Researcher: The target is the HTH HARE-type domain of the probable DNA-directed RNA polymerase subunit delta from Halalkalibacterium halodurans, and the binder is a nanobody.

Target sequence: LSMVEVAYLVMKETKEPFNYQDLLKKVAELKGMSEEQMLDRIGYLYTDLNIDGRFVTLGDNRWGLRSW

Starting nanobody: DVQLVESGGGLVQPGGSLRLSCAASGFTLSSYITGWFRQAPGKEREFIGAIFYNSGNAYYADSEQGRFTISRDNSKNTLYLQMNSLRPEDTAVYYCAKAKGPDGPFYKSDAYVYWGQGTLVTVSS

The two are predicted to dock like this:
Amino acid sequence: LSMVEVAYLVMKETKEPFNYQDLLKKVAELKGMSEEQMLDRIGYLYTDLNIDGRFVTLGDNRWGLRSW
Amino acid sequence: DVQLVESGGGLVQPGGSLRLSCAASGFTLSSYITGWFRQAPGKEREFIGAIFYNSGNAYYADSEQGRFTISRDNSKNTLYLQMNSLRPEDTAVYYCAKAKGPDGPFYKSDAYVYWGQGTLVTVSS
């Protein structure tokens, strides 16, 4: 699964807003990524969250799902 | 004409706080990833953190998490770095920078195309 798909599943399961850095760390954990691998891809995930359409920013460094 | 100008550096005692400013012109801060780096004498530029476009989400290097806060005032087109609990090891020239684009490893200095001239922070008893 891609990082953005894992982020979607995490948020759908927990049904709560995530601080961006916390969401990134959770996604990396679930994908078994090293910190270096996570950091190399952090901008790509942010871009994907913005264009995906299932995600909305809630302000104050937090993300949620549009379906909520 | 893109320009970044850091200010607010100076001499501060250990344990103190300092807020750095980065005045941006020639682009809108909220439309780009911008970041803070520092460079101590004889060392490579070290990533501190970055603030993302749109919502202003921020990411911090693990070593600086909790002590430093990045914020942005869009009405003044100004980026800030709030530094607390300063230590002598924080002595460095601090730079703000504008990323080349929305993708890539923005924790690395070569992901950034425009840099300020830097502001010196000295932490000494």

What is the site like?

Modeller: It is mostly helical, with aromatic Y20, Y44 and Y46, aliphatic L24, L39 and I42, and polar or charged Q21, K25, D40 and N50. Target strands add T57 and W63, and a loop adds N61. Numbering runs sequentially along each chain, without an antibody scheme. Every structure and binding outcome here is computed rather than measured.

Researcher: What does Y107K, in the nanobody's CDR3, do?

Modeller: It is predicted to be damaging. An aromatic ring gives way to a flexible, positive side chain, but neither version docks convincingly, so contacts cannot explain the result. The starting design remains the parent, the best so far, on which each candidate is built.

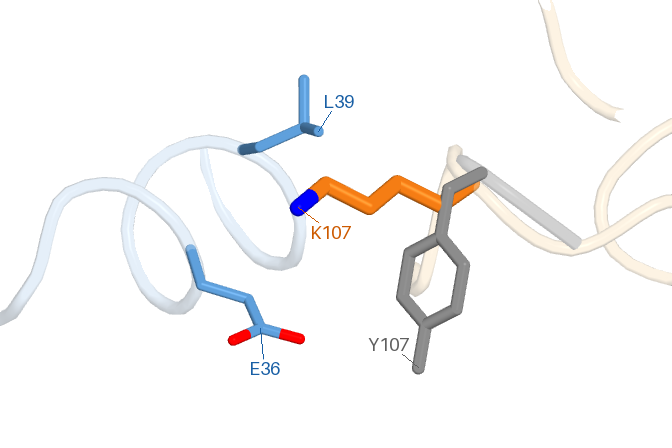
Y107K near target E36 and L39, with the old binder overlaid on the new pose, the old side chain gray, the new one orange and target residues blue. In every panel, a dashed line is a polar contact in that particular model; the text goes by what most predictions agree on, which may be fewer bonds.

Researcher: And Y59M in CDR2 with D103Q in CDR3?

Modeller: Predicted affinity falls. The binder gives up a ring and a negative charge, and still has no reliable placement to suggest which matters. Neither change is kept.

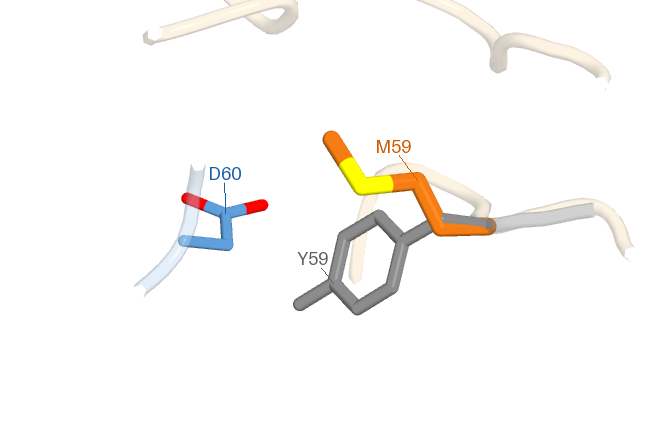
Y59M near target D60, with the old binder overlaid on the new pose.

Researcher: What about G56D and A58T in CDR2, plus F106L in CDR3?

Modeller: Together they are predicted to stabilize the complex greatly, and this candidate becomes the parent. A credible pose now emerges. Binder T58 makes hydrogen bonds to target N61, including through the backbone, while binder D56 grazes that residue. Binder L106 rests against target I42, a natural hydrophobic pairing. Polar anchoring and packing may both help, but their shares cannot be separated.

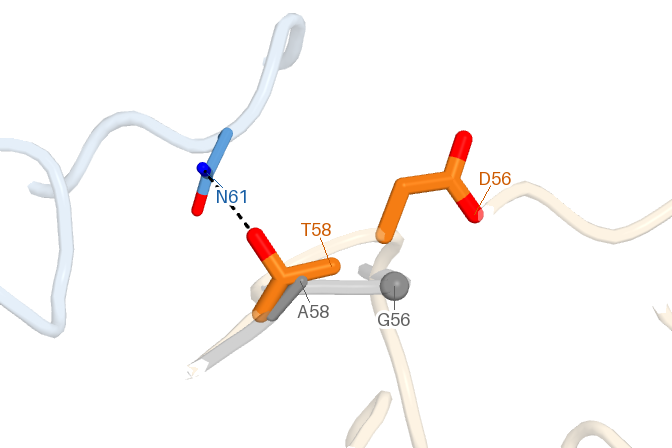
A58T and G56D beside target N61.

Researcher: How does N57S in CDR2 fare with D103G?

Modeller: Predicted affinity rises, and both changes carry forward. Binder S57 keeps the hydrogen bond to target W63 and the packing against Y46, while giving up asparagine's contacts with target Y20 and N61. Binder G103 only brushes target Y44, where aspartate packs, and binder S55 gains contact with target T57. Smaller residues may let the loops settle, or losing a negative charge may suit a surface bearing target D40.

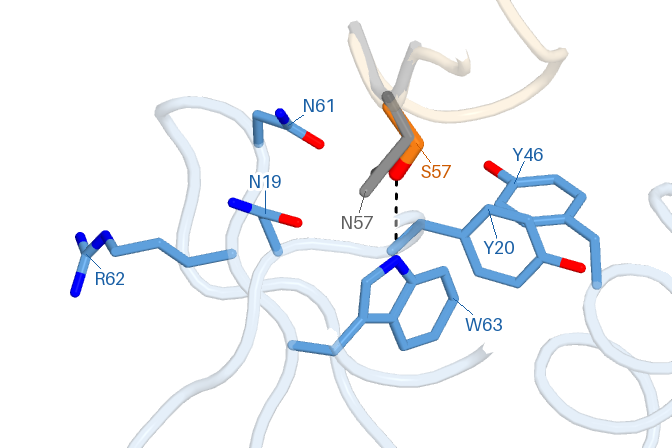
N57S among target N19, Y20, Y46, N61, R62 and W63.

Researcher: What happens with Y59S and, in CDR3, G104V?

Modeller: The pair is predicted to be severely damaging and is dropped. In the parent, Y59 lies against target Q21, L24, L39 and I42, while binder G104 skims target D40 and Y44. The candidate has no dependable pose. Serine probably cannot cover that largely hydrophobic patch, though valine could also restrict CDR3.

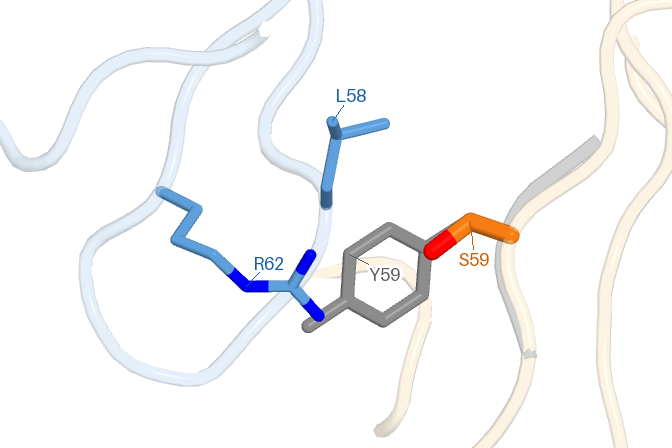
Y59S near target L58 and R62, with the old binder overlaid on the new pose.

Researcher: And F52R alone, in CDR2?

Modeller: Predicted affinity falls sharply, so F52 stays. Its ring packs against target Y20 and Y46, and with arginine the binder cannot be placed reliably. This single change suggests that those tyrosines favor an aromatic partner over a flexible, charged one.

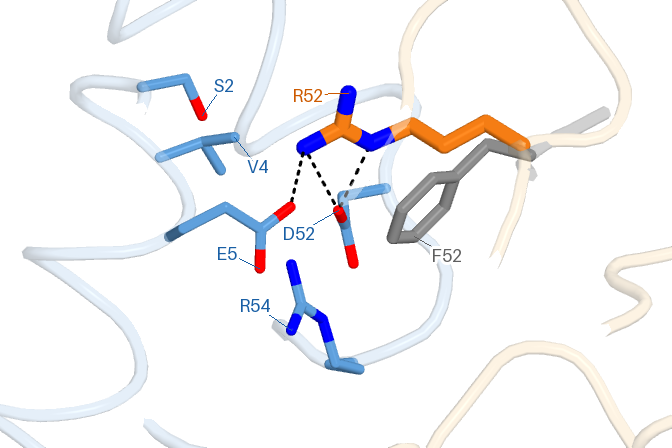
F52R near target S2, V4, E5, D52 and R54, with the old binder overlaid on the new pose.

Researcher: What about Y53M with Y59L, both in CDR2?

Modeller: They are predicted to destabilize the complex strongly, and the parent stands. Binder M53 preserves the packing and backbone hydrogen bond with target Y46. Binder L59 keeps target Q21 and I42 and adds Y20, but loses L24 and L39. Binder L106 also leaves target I42, although G104 gains a backbone hydrogen bond to target Y44. Poorer hydrophobic coverage is a plausible cause, though neither change is isolated.

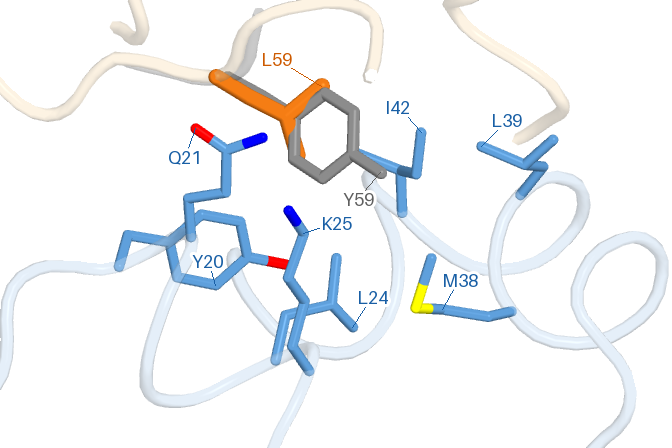
Y59L among target Y20, Q21, L24, K25, M38, L39 and I42.

Researcher: How about F52N with T58D?

Modeller: This candidate is predicted to be highly damaging and is set aside. No trustworthy pose remains. The changes remove the ring against target Y20 and Y46 and the threonine bonded to target N61. The ring's loss fits the F52R result, but aspartate may contribute.

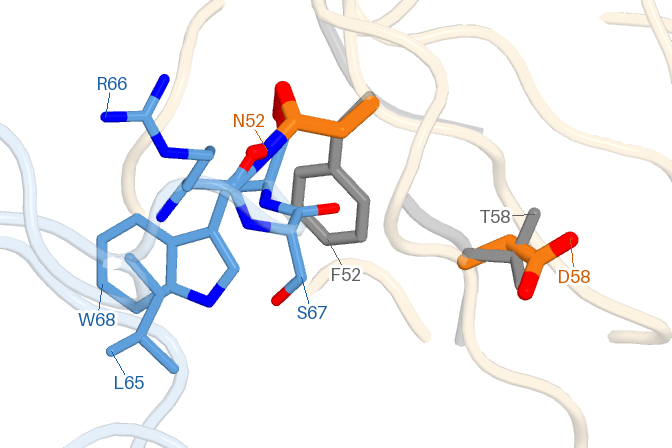
F52N and T58D near target L65, R66, S67 and W68, with the old binder overlaid on the new pose.

Researcher: Suppose Y53M, S57N and Y59S come together?

Modeller: Predicted affinity falls steeply, so none is kept. In the parent these positions engage target Y46, W63 and the patch around L24, whereas the candidate's placement is uncertain. Every candidate replacing binder Y59 so far fares worse, which points to that ring, although other changes always accompany its loss.

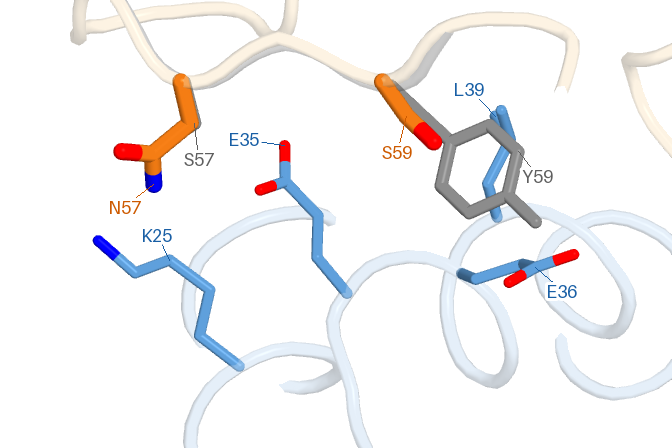
Y59S and S57N near target K25, E35, E36 and L39, with the old binder overlaid on the new pose.

Researcher: What does D56N do alone?

Modeller: It is predicted to be tolerated, with essentially no difference, and the parent keeps D56. Either side chain only grazes target N61, so the charge here seems unimportant.

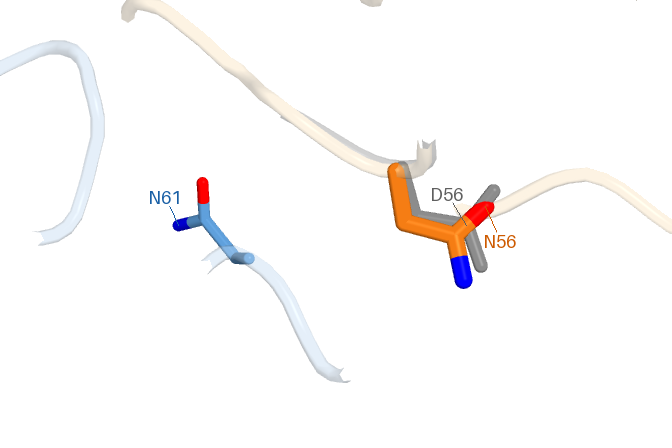
D56N beside target N61.

Researcher: And P102A in CDR3?

Modeller: It is predicted to be slightly advantageous and joins the parent. Proline makes glancing contact with target G43, Y44 and T47, whereas alanine packs against G43. Glycine has no side chain, so a small methyl group may fit closely against the helix there.

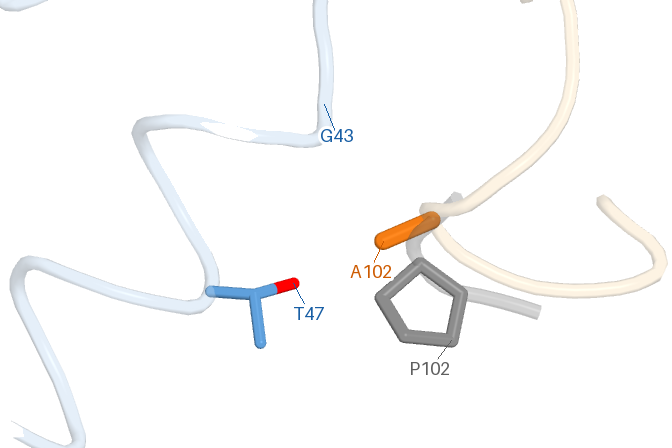
P102A beside target G43 and T47.

Researcher: What follows from S55V and S57M in CDR2, with P105Y in CDR3?

Modeller: They are predicted to destabilize the complex greatly and are discarded. Binder M57 touches more of the target than serine does, and Y105 packs and hydrogen bonds with target D40, which proline scarcely reaches. However, binder positions 55 and 57 lose their hydrogen bonds to target Y46 and W63. Binder A102 also leaves target G43, and G103 loses a backbone hydrogen bond to target Y44. Gains here and elsewhere apparently cannot offset these losses.

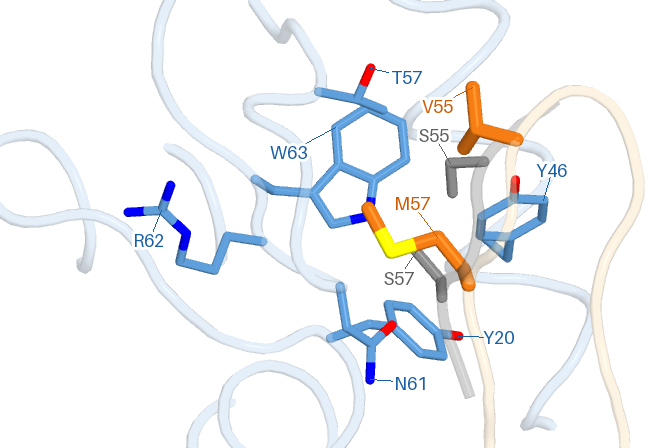
S57M and S55V among target Y20, Y46, T57, N61, R62 and W63.

Researcher: What about I33T in CDR1, with N54G and S57T in CDR2?

Modeller: Predicted affinity is about unchanged, so the parent stays. Binder position 33 has no consistent target contact either way, and glycine at 54 forfeits a hydrogen bond to target N50. Threonine at 57 retains a hydroxyl, the bond to target W63 and packing with Y46, and adds target Y20. Other contacts come and go, so the effects may cancel.

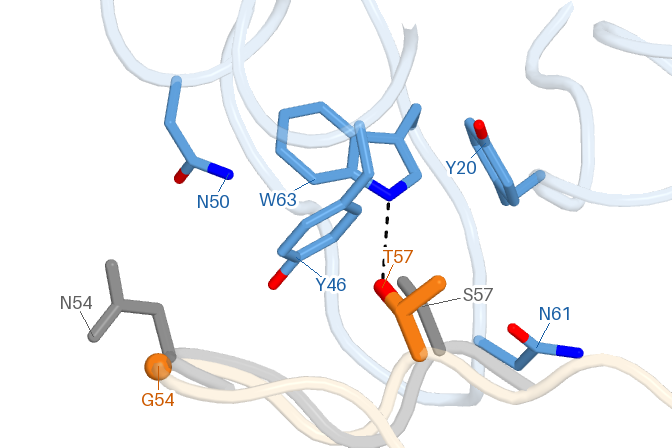
S57T and N54G among target Y20, Y46, N50, N61 and W63.

Researcher: How do F52W and S57W fare?

Modeller: They are predicted to be very damaging, and neither is kept. The parent's contacts with target Y20, Y46 and W63 give way to an uncertain pose. Both positions adjoin target Y46, so two tryptophans may crowd it, though either could be responsible.

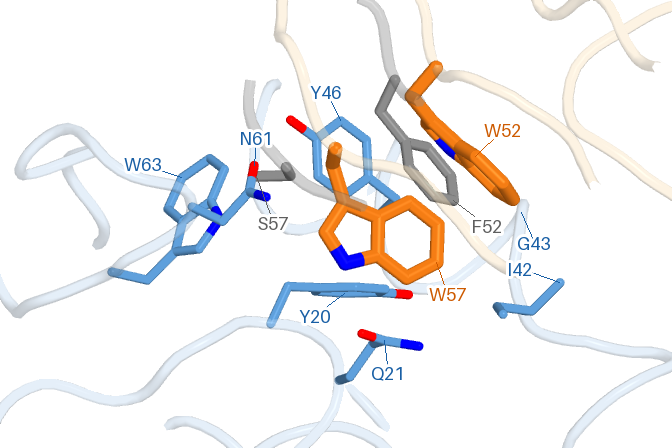
S57W and F52W among target Y20, Q21, I42, G43, Y46, N61 and W63.

Researcher: And S57L with Y107R?

Modeller: Predicted affinity falls a long way, leaving the parent in place. Binder Y107 packs against target L39 and D40 and hydrogen bonds to D40; arginine keeps L39 and forms salt bridges with target E36 and D40. But binder L57 loses the bond to target W63, and the pose shifts. Binder F52 leaves target Y20, and T58 loses its bond to target N61. The new charge pairs seem insufficient to compensate for a disturbed CDR2.

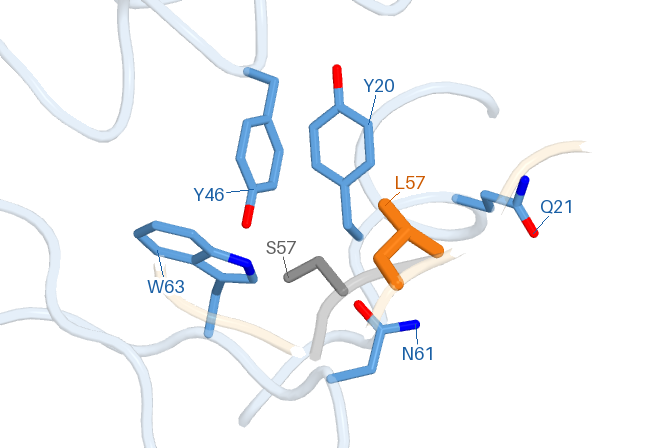
S57L among target Y20, Q21, Y46, N61 and W63.

Researcher: Which design comes out best overall?

Modeller: The one carrying G56D, N57S, A58T, P102A, D103G and F106L, whose predicted affinity is far above the start's.

Final nanobody: DVQLVESGGGLVQPGGSLRLSCAASGFTLSSYITGWFRQAPGKEREFIGAIFYNSDSTYYADSEQGRFTISRDNSKNTLYLQMNSLRPEDTAVYYCAKAKGAGGPLYKSDAYVYWGQGTLVTVSS

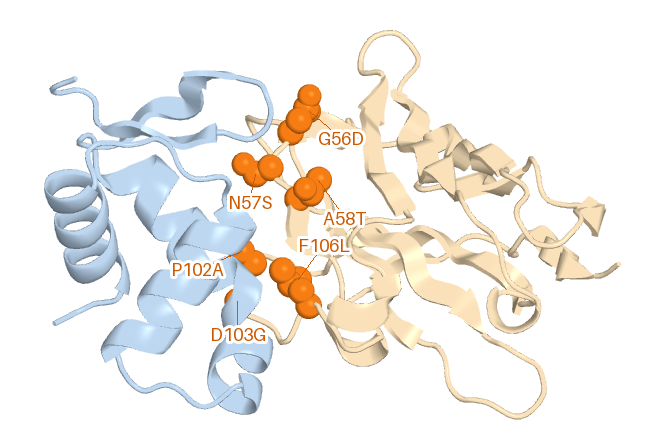
The final complex, with the target pale blue, the binder pale orange and side chains that differ from the start as orange spheres.

Researcher: What does this target want from a binder?

Modeller: The predictions favor an interface centered on CDR2, with aromatic residues doing much of the packing: F52 against target Y20 and Y46, Y53 against target Y46, and Y59 across target Q21, L24, L39 and I42. They also favor small hydroxyl side chains at binder 55, 57 and 58, hydrogen bonding to target Y46, W63 and N61 respectively.

In CDR3, they favor small residues at 102 and 103 beside target G43 and Y44, leucine at 106 against target I42, and tyrosine at 107 against target L39 and D40. Framework Y60 and D62 add a modelled backbone hydrogen bond to target Q21 and a salt bridge to target K25, though no candidate tests them.

The predictions disfavor polar or charged replacements for binder F52, smaller residues at 59 and bulky hydrophobic ones at 57, with the last two lessons resting on combined changes. Extra contacts appear to be a poor trade when they cost CDR2 its packing and hydrogen bonds.